The target is a TusA family sulfurtransferase from Bacillota.

Target sequence: MSKKIDCLGDFCPIPLLKAEQEYKKIKNGEKFTIITDLSCATSNIRSAFKDEKCIIEDEEEMPGIWKITIKKL

Starting antibody Fv, numbered sequentially along each chain: VH: EVQLQQPGPVLVKPGASVRMSCKASGYTFTDGSINWVKQSHGKSLEWIGIISPGFGIAKYNQKFKGKATLTVDTSSSTAYMELNSLTSEDSAVYYCTRLSLDDETGRVKSYWGQGTSVTVSS VL: DVVLTQTPLSLPVNIGDQASISCKSTKSLLHNDGKSYLDWYLQKPGQSPQLLIYLASNRASGVPDRFSGSGSGTDFTLKISRVEAEDLGVYYCFQNLRSKTFGSGTKLEIK

Predicted starting complex, target first:
């Protein structure tokens, strides 16, 4: 159901590419989470998915570590 | 456990090329990027570049563009670096390294190979 | 080009001393996200480097709380509250904002 994708140490645009790749694989109602140390990854993902029927939640789990959860509707 | 395994020392002649490996184990190879680092004379460190195994996309320090080529073989979970047109200035220890989130602590941890020593000798 | 200058280059200590290492950057490492992209590594004798501190002040997994990082922008400090024998080695700062650059290194050694 929920998958974690470790993007620590990745550079732009890799977190977005991983998010797009996983989004195509999941079904409606499923979700996945991106773990990243790139603070800009949240805005990049929100911008790329602005026309998609999905819920995006982001959380700075600790200073510099972001958790971005995407649920396909 | 996460490991990055690198070959032992190599001796090469000036003008030749060398290709060294970094074999990853203990995690899904396509989930994390591999950095390469040069250490000259056991003191200074230089970042060479980074490669994403899932996409094969690499990014280089400008100093090493044209000198280093980063590739991956996902079937063997191995990253490679090739250095061309070797000179004595390329004699160094070369490391591969990655960052990951430690699930137990929620903090970042680094993993390093033990390094490949390259000696360029005339 | 970002240059990281560490001082001192060599820091002799006794076990139990406090130690302080400076890293200064020629350009600000403060990103518009409010974070400074400076890390610290330790390379113990005969070993590969290992991450100690990321984003100026966050300890990596497994790093004892006697290590602390501080600073922002261009001036950064690594402190060790009580040096132990296992802390000896070479400390490098590393900037992760612009073309990724290591500092010159500071050797922590016994007096």
């Amino acid at each position: 159901m929920s998958k974690k994708i470790d993007c620590l140490g990745d550079f732009c645009p890799i977190p977005l590419l991983k998010a797009e790749q996983e989004y195509k694989k999941i079904k409606n109602g499923e979700k996945f989470t991106i773990i990243t140390d790139l603070s800009c990854a949240t805005s990049n993902i929100r911008s790329a998915f602005k026309d998609e029927k999905c819920i995006i939640e982001d959380e700075e789990e600790m200073p510099g570590i972001w958790k971005i959860t995407i649920k396909k509707l | 456990e996460v490991q990055l395994q690198q070959p032992g020392p190599v001796l090469v002649k000036p003008g030749a090329s060398v290709r060294m490996s970094c074999k990853a184990s203990g995690y899904t190879f396509t989930d994390g990027s591999i950095n390469w680092v040069k250490q000259s004379h056991g003191k200074s460190l230089e970042w060479i570049g980074i490669i994403s195994p899932g996409f094969g996309i690499a990014k280089y320090n400008q100093k090493f563009k044209g000198k280093a080529t980063l590739t991956v073989d996902t079937s063997s979970s191995t990253a490679y670096m090739e250095l061309n047109s070797l000179t004595s200035e390329d004699s160094a220890v070369y490391y591969c390294t990655r960052l990951s989130l430690d699930d137990e602590t929620g903090r970042v941890k680094s993993y390093w190979g033990q390094g490949t020593s390259v000696t360029v000798s005339s | 080009d970002v240059v990281l200058t560490q001082t001192p280059l060599s820091l002799p200590v006794n076990i139990g001393d406090q130690a302080s290492i400076s890293c200064k950057s020629t350009k600000s490492l403060l990103h518009n996200d409010g974070k400074s992209y400076l890390d610290w590594y330790l390379q113990k004798p005969g070993q590969s480097p290992q991450l100690l501190i990321y984003l100026a002040s966050n300890r990596a997994s497994g790093v004892p709380d006697r290590f602390s990082g501080s600073g922002s922008g261009t001036d950064f400090t690594l402190k060790i509250s009580r040096v132990e024998a296992e802390d000896l080695g070479v400390y490098y700062c590393f900037q992760n904002l612009r073309s990724k650059t290591f500092g010159s290194g500071t050797k922590l050694e016994i007096k």

All structures and binding effects described here come from computation, not measurement.

In round 1, what do heavy G32E + L99V do to the starting design?

Prediction: The pair is predicted to bind more weakly. In the parent sequence, G32 in CDR-H1 grazes the target's K18, and L99 in CDR-H3 grazes its L8 and G9. The variant has no reliable modelled pose, so contacts cannot explain the loss. The parent sequence stays.

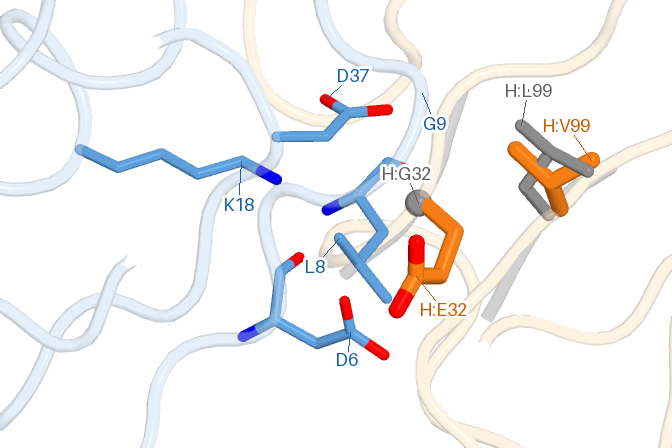
Heavy G32E + L99V are overlaid on the earlier pose near target D6, L8, G9, K18 and D37, with old side chains gray, new ones orange and target residues blue. Only one of the repeated predictions is pictured each time, with dashes for its possible hydrogen bonds; some don't hold up in repeat predictions, and the text doesn't count them.

How do heavy F55Y + R107W fare in round 2?

Prediction: A large gain is predicted, and this becomes the parent sequence. In CDR-H2, F55 lies against the target's helical I14, L17 and K18. Y55 instead rests on K18, Q21 and E22, with a backbone hydrogen bond involving Q21 and a hydrogen bond to E22. Tyrosine's hydroxyl plausibly suits this polar stretch, while heavy I50 and I57 take over I14 and L17. In CDR-H3, W107 touches target M62 more lightly than arginine does. The contacts point toward Y55, but neither substitution is tested alone.

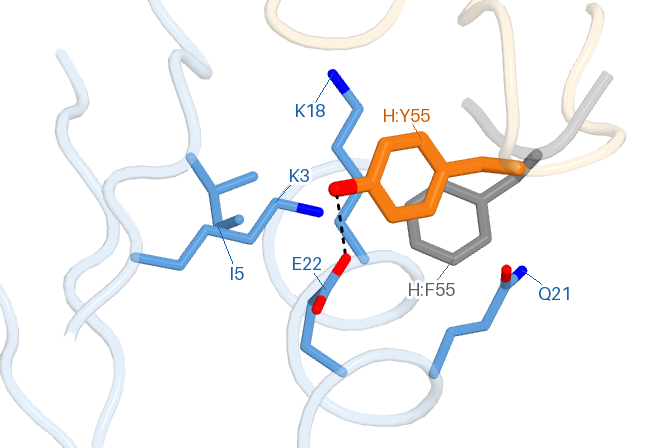
Heavy F55Y is shown near target K18, Q21 and E22, with the old binder overlaid on the new pose.

Round 3 brings light H31Y + L55I. What follows?

Prediction: The variant is predicted to bind more tightly and is carried forward. Both positions keep their target partners: residue 31 in CDR-L1 sits against C40, and residue 55 in CDR-L2 against G64. Light Y37 gains a hydrogen bond to target S39. The new shapes may seat the light chain better, though their separate contributions are unknown.

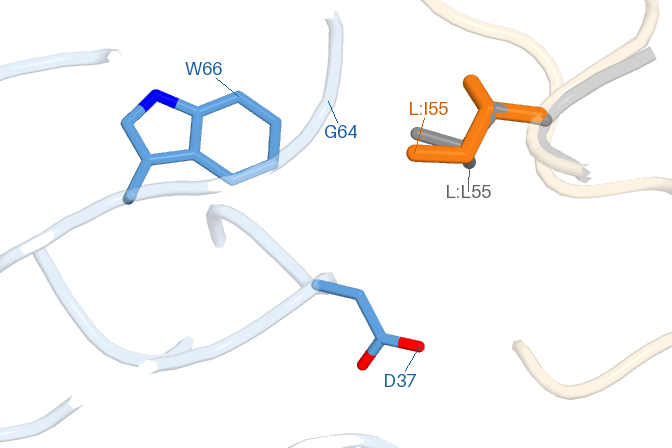
Light L55I is shown with target D37, G64 and W66.

What happens with heavy I57R + light Y31H in round 4?

Prediction: The calculation strongly disfavors them, and the parent sequence stands. Heavy I57 in CDR-H2 covers target I14 and L17, whereas arginine only skims these and P13. Light H31 gives up the tyrosine's contact with C40 and just brushes S39. Heavy W47 and I50 also lose target F11 and I14, respectively. A charged group is probably a poor replacement on that nonpolar patch, but either substitution could contribute.

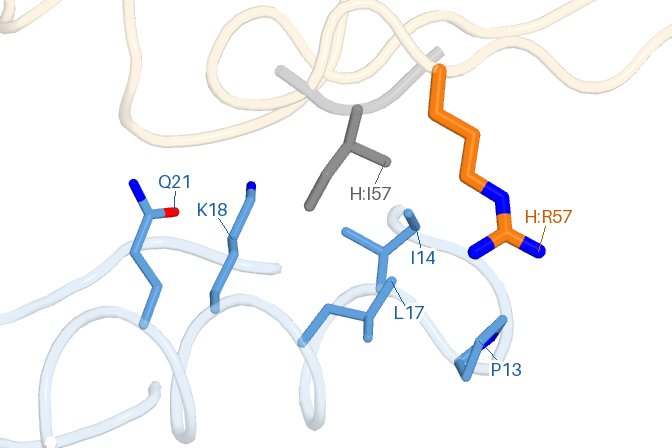
Heavy I57R is shown with target P13, I14, L17, K18 and Q21.

Round 5 replaces two glycines, through heavy G32K + G106D. How does binding respond?

Prediction: Binding is predicted to be much weaker, so both are dropped. Where G32 only grazes target D6, K32 presses against it and forms a salt bridge. However, heavy R98 loses its own salt bridge to D6, so one ion pair merely replaces another. Position 106 in CDR-H3 stays at the fringe of target M62. Glycine's small size or backbone freedom may matter at either site.

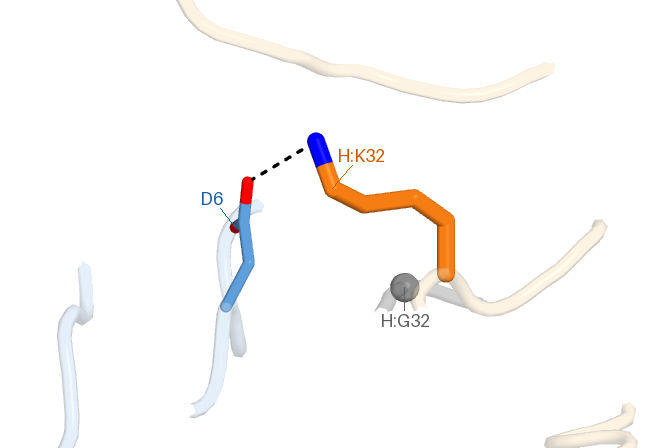
Heavy G32K is shown with target D6.

What is the effect of heavy D31G + I57Y in round 6?

Prediction: They are predicted to impair binding severely and are not kept. In CDR-H1, G31 turns a faint contact with target D6 into a hydrogen bond between backbones. Y57 keeps target I14 but loses L17, while heavy I50 and K59 lose I14 and heavy S52 loses its bond to K18. The bulky ring may disturb the close fit of CDR-H2 along the helix.

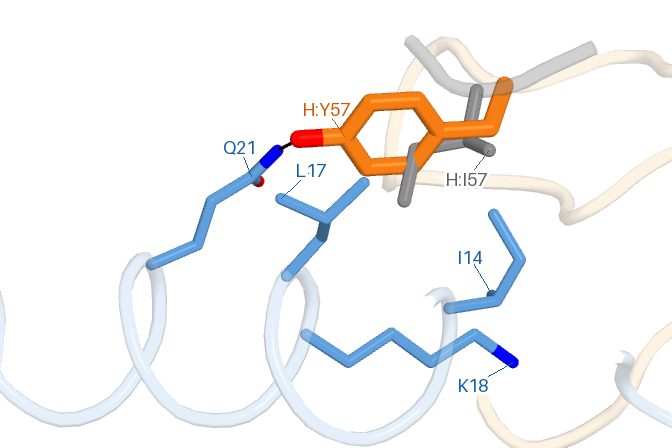
Heavy I57Y is shown with target I14, L17, K18 and Q21.

Where do light A56N + R98M lead in round 7?

Prediction: This variant is favored by the calculation and becomes the parent sequence. Neither position 56 in CDR-L2 nor position 98 in CDR-L3 has a stable target contact, before or after. Contacts do not explain the gain, although loop shape or the removal of a positive charge might play a part.

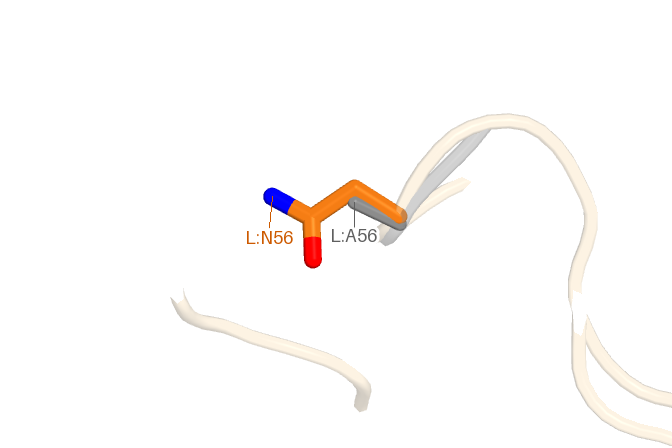
Light A56N is shown, with no target residue close enough to draw.

In round 8, what comes of heavy D31E + light N32D?

Prediction: Predicted binding is essentially unchanged, and the parent sequence is retained. Heavy E31 keeps the negative charge and goes from grazing target D6 to forming a backbone hydrogen bond with it. G31 makes that bond too, so it needs no particular side chain. Light position 32 in CDR-L1 has no lasting target contact in either form.

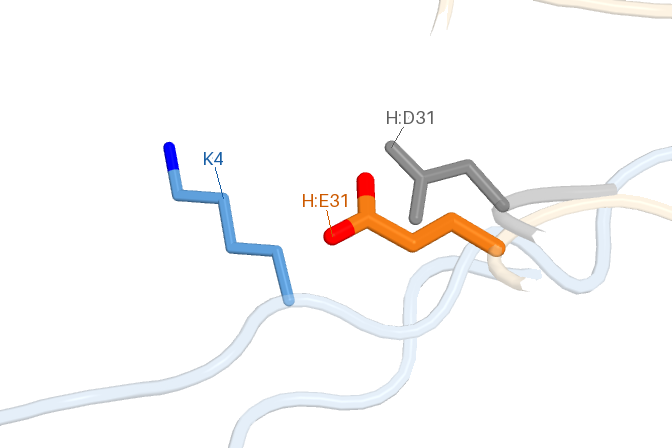
Heavy D31E is shown with target K4.

And light L30V + N32D, in round 9?

Prediction: The calculation finds no clear difference, so neither is adopted here. Both CDR-L1 positions lack persistent target contacts before and after. Light Y31 gains a hydrogen bond to target S43, and light N58 settles against P63, without evident benefit.

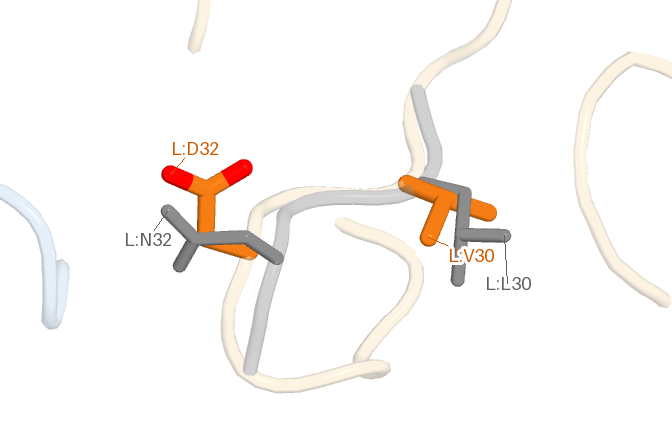
Light L30V + N32D are shown, with no target residue close enough to draw.

How does the design respond to light Y31D + N96S in round 10?

Prediction: It is predicted to bind far worse, and the pair is discarded. D31 loses the ring's contact with target C40 and only brushes S39. In CDR-L3, N96 lightly touches target G9, F11, D37 and L38, while the shorter serine holds none of them. The pose shifts, and heavy S33 loses its bond to K18. Both replacements for Y31 leave C40 uncovered, suggesting that tyrosine fits best, though each comes with another substitution.

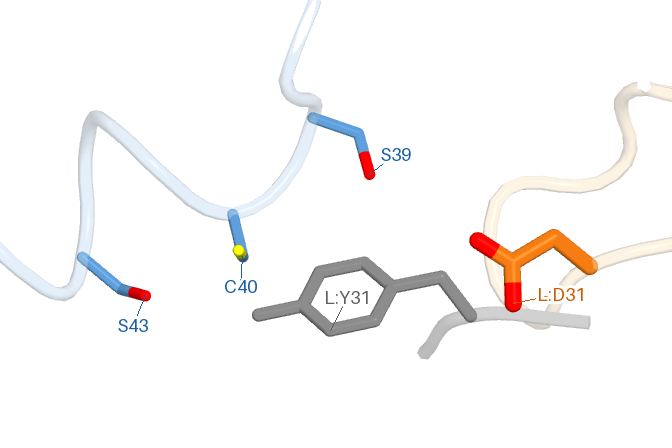
Light Y31D is shown with target S39, C40 and S43.

What do heavy S33N + L99A bring in round 11?

Prediction: The result is a large predicted loss, leaving the parent sequence in place. S33 in CDR-H1 hydrogen-bonds to target D10 and K18, and L99 now rests on L8 and G9. The variant cannot be placed with confidence, so its contacts are unknown. Asparagine may be too large for the serine's site, or alanine too small for the leucine's.

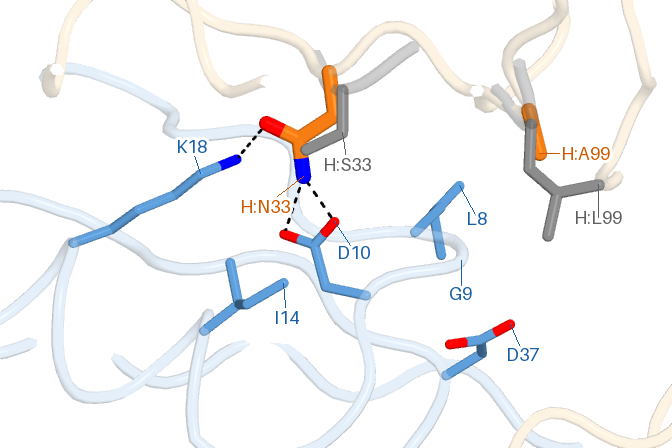
Heavy S33N + L99A are shown with target L8, G9, D10, I14, K18 and D37.

Round 12 tries heavy S33A + light L97H. What is the outcome?

Prediction: These are strongly disfavored by the calculation and are set aside. Without a hydroxyl, A33 loses the hydrogen bonds to target D10 and K18 and merely grazes D10. Heavy S100 also loses its bond to D6. In CDR-L3, H97 gives up leucine's faint contact with target L38. The broken polar network is a likely cause, although S33A is not isolated.

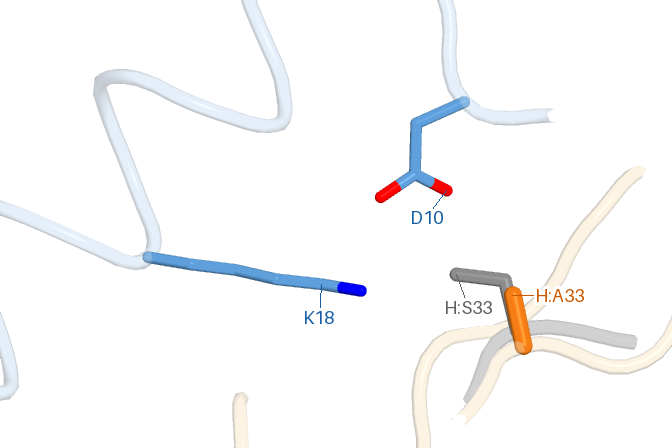
Heavy S33A is shown with target D10 and K18.

What about heavy Y55F + light K35N in round 13?

Prediction: The variant is predicted to bind much more weakly, and the parent sequence holds. F55 loses tyrosine's hydrogen bonds with target Q21 and E22 and lies along I14, L17, K18 and Q21 as the pose shifts. In CDR-L1, K35 forms a salt bridge with target E60 and leans on W66. N35 instead hydrogen-bonds to E60 and the G64 backbone, and touches P63 and G64. These new contacts apparently cannot make up for the missing hydroxyl, the missing charge, or both.

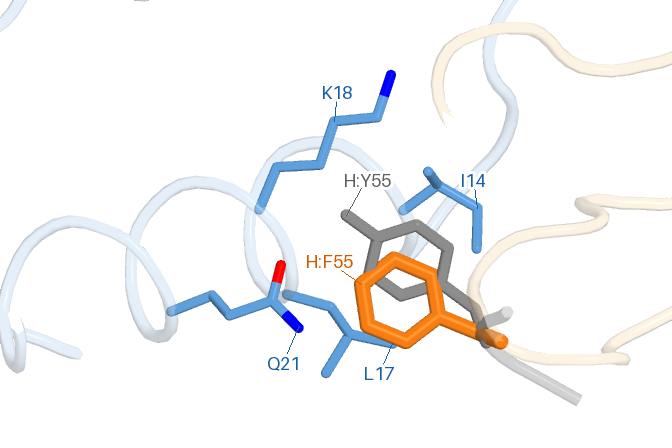
Heavy Y55F is shown near target I14, L17, K18 and Q21, with the old binder overlaid on the new pose.

In round 14, how do heavy S52I + V108L compare with the parent sequence?

Prediction: They are predicted to impair binding greatly, so neither is carried forward. In CDR-H2, I52 trades serine's hydrogen bond to target K18 for nonpolar contact with I14 and K18. Neighboring heavy I50 loses I14, and Y55 loses its backbone bond with Q21 and its packing against E22, which suggests crowding. In CDR-H3, L108 keeps valine's contact with target I65 and adds L8.

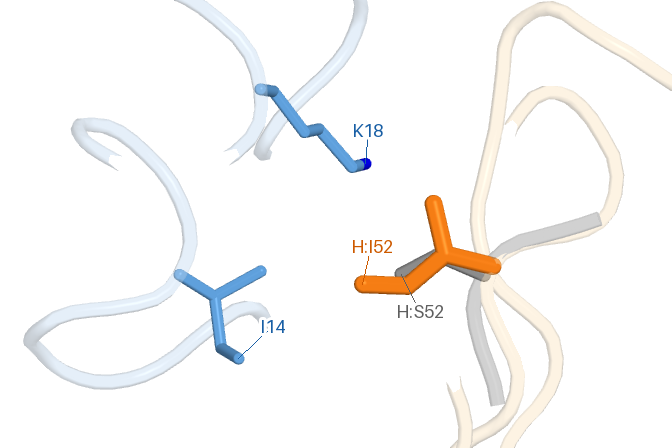
Heavy S52I is shown with target I14 and K18.

What do heavy V108P + light N32D do in round 15?

Prediction: They are predicted to improve binding and are kept. P108 touches target L8 as well as valine's partner I65, although heavy I57 loses I14 and heavy L101 loses M62. Light position 32 still has no stable contact, and its two earlier pairings show no predicted effect, so proline is the likelier contributor. Since L108 reaches the same target residues, any special benefit may come from proline stiffening the loop, but round 14 is confounded by S52I.

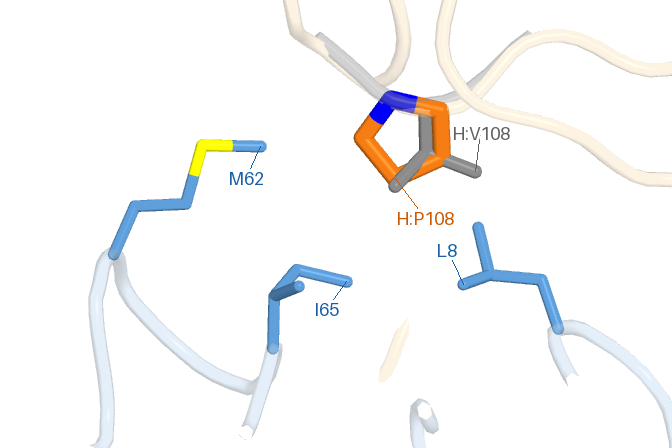
Heavy V108P is shown with target L8, M62 and I65.

The best design overall carries heavy F55Y + R107W + V108P and light H31Y + N32D + L55I + A56N + R98M. It is predicted to bind far more tightly than the starting design, with a confidently modelled interface.

Final sequence: VH: EVQLQQPGPVLVKPGASVRMSCKASGYTFTDGSINWVKQSHGKSLEWIGIISPGYGIAKYNQKFKGKATLTVDTSSSTAYMELNSLTSEDSAVYYCTRLSLDDETGWPKSYWGQGTSVTVSS VL: DVVLTQTPLSLPVNIGDQASISCKSTKSLLYDDGKSYLDWYLQKPGQSPQLLIYINSNRASGVPDRFSGSGSGTDFTLKISRVEAEDLGVYYCFQNLMSKTFGSGTKLEIK

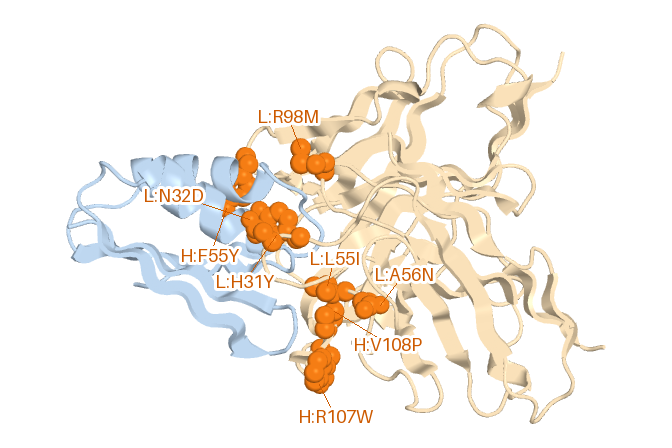
The final complex is shown with the target pale blue, the binder pale orange and side chains that differ from the start as orange spheres.

Along the target's I14 to E22 helix and the preceding loop, the predictions favor a mix of chemistries. Heavy W47, I50 and I57 supply nonpolar cover for F11, I14 and L17, while heavy Y55 offers a ring and hydrogen bonds near Q21 and E22. Small hydroxyl side chains at heavy 33 and 52 bond to K18, with S33 also reaching D10.

In CDR-H3, the favored arrangement pairs target D6 with heavy R98 and S100, surrounds L8 with heavy L99, L101 and P108, and lays heavy W107 against M62 and P63. On the light chain, it has Y31 against target C40, D33 and Y37 bonding to S39, a positive K35 opposite E60, and Y54 and I55 over G64.

The calculation disfavors variants that enlarge heavy G32 or S52, replace heavy S33, shorten heavy L99, put arginine or tyrosine at heavy 57, or remove heavy Y55, light Y31 or light K35. Because all substitutions come in pairs, these preferences remain inferences about individual positions.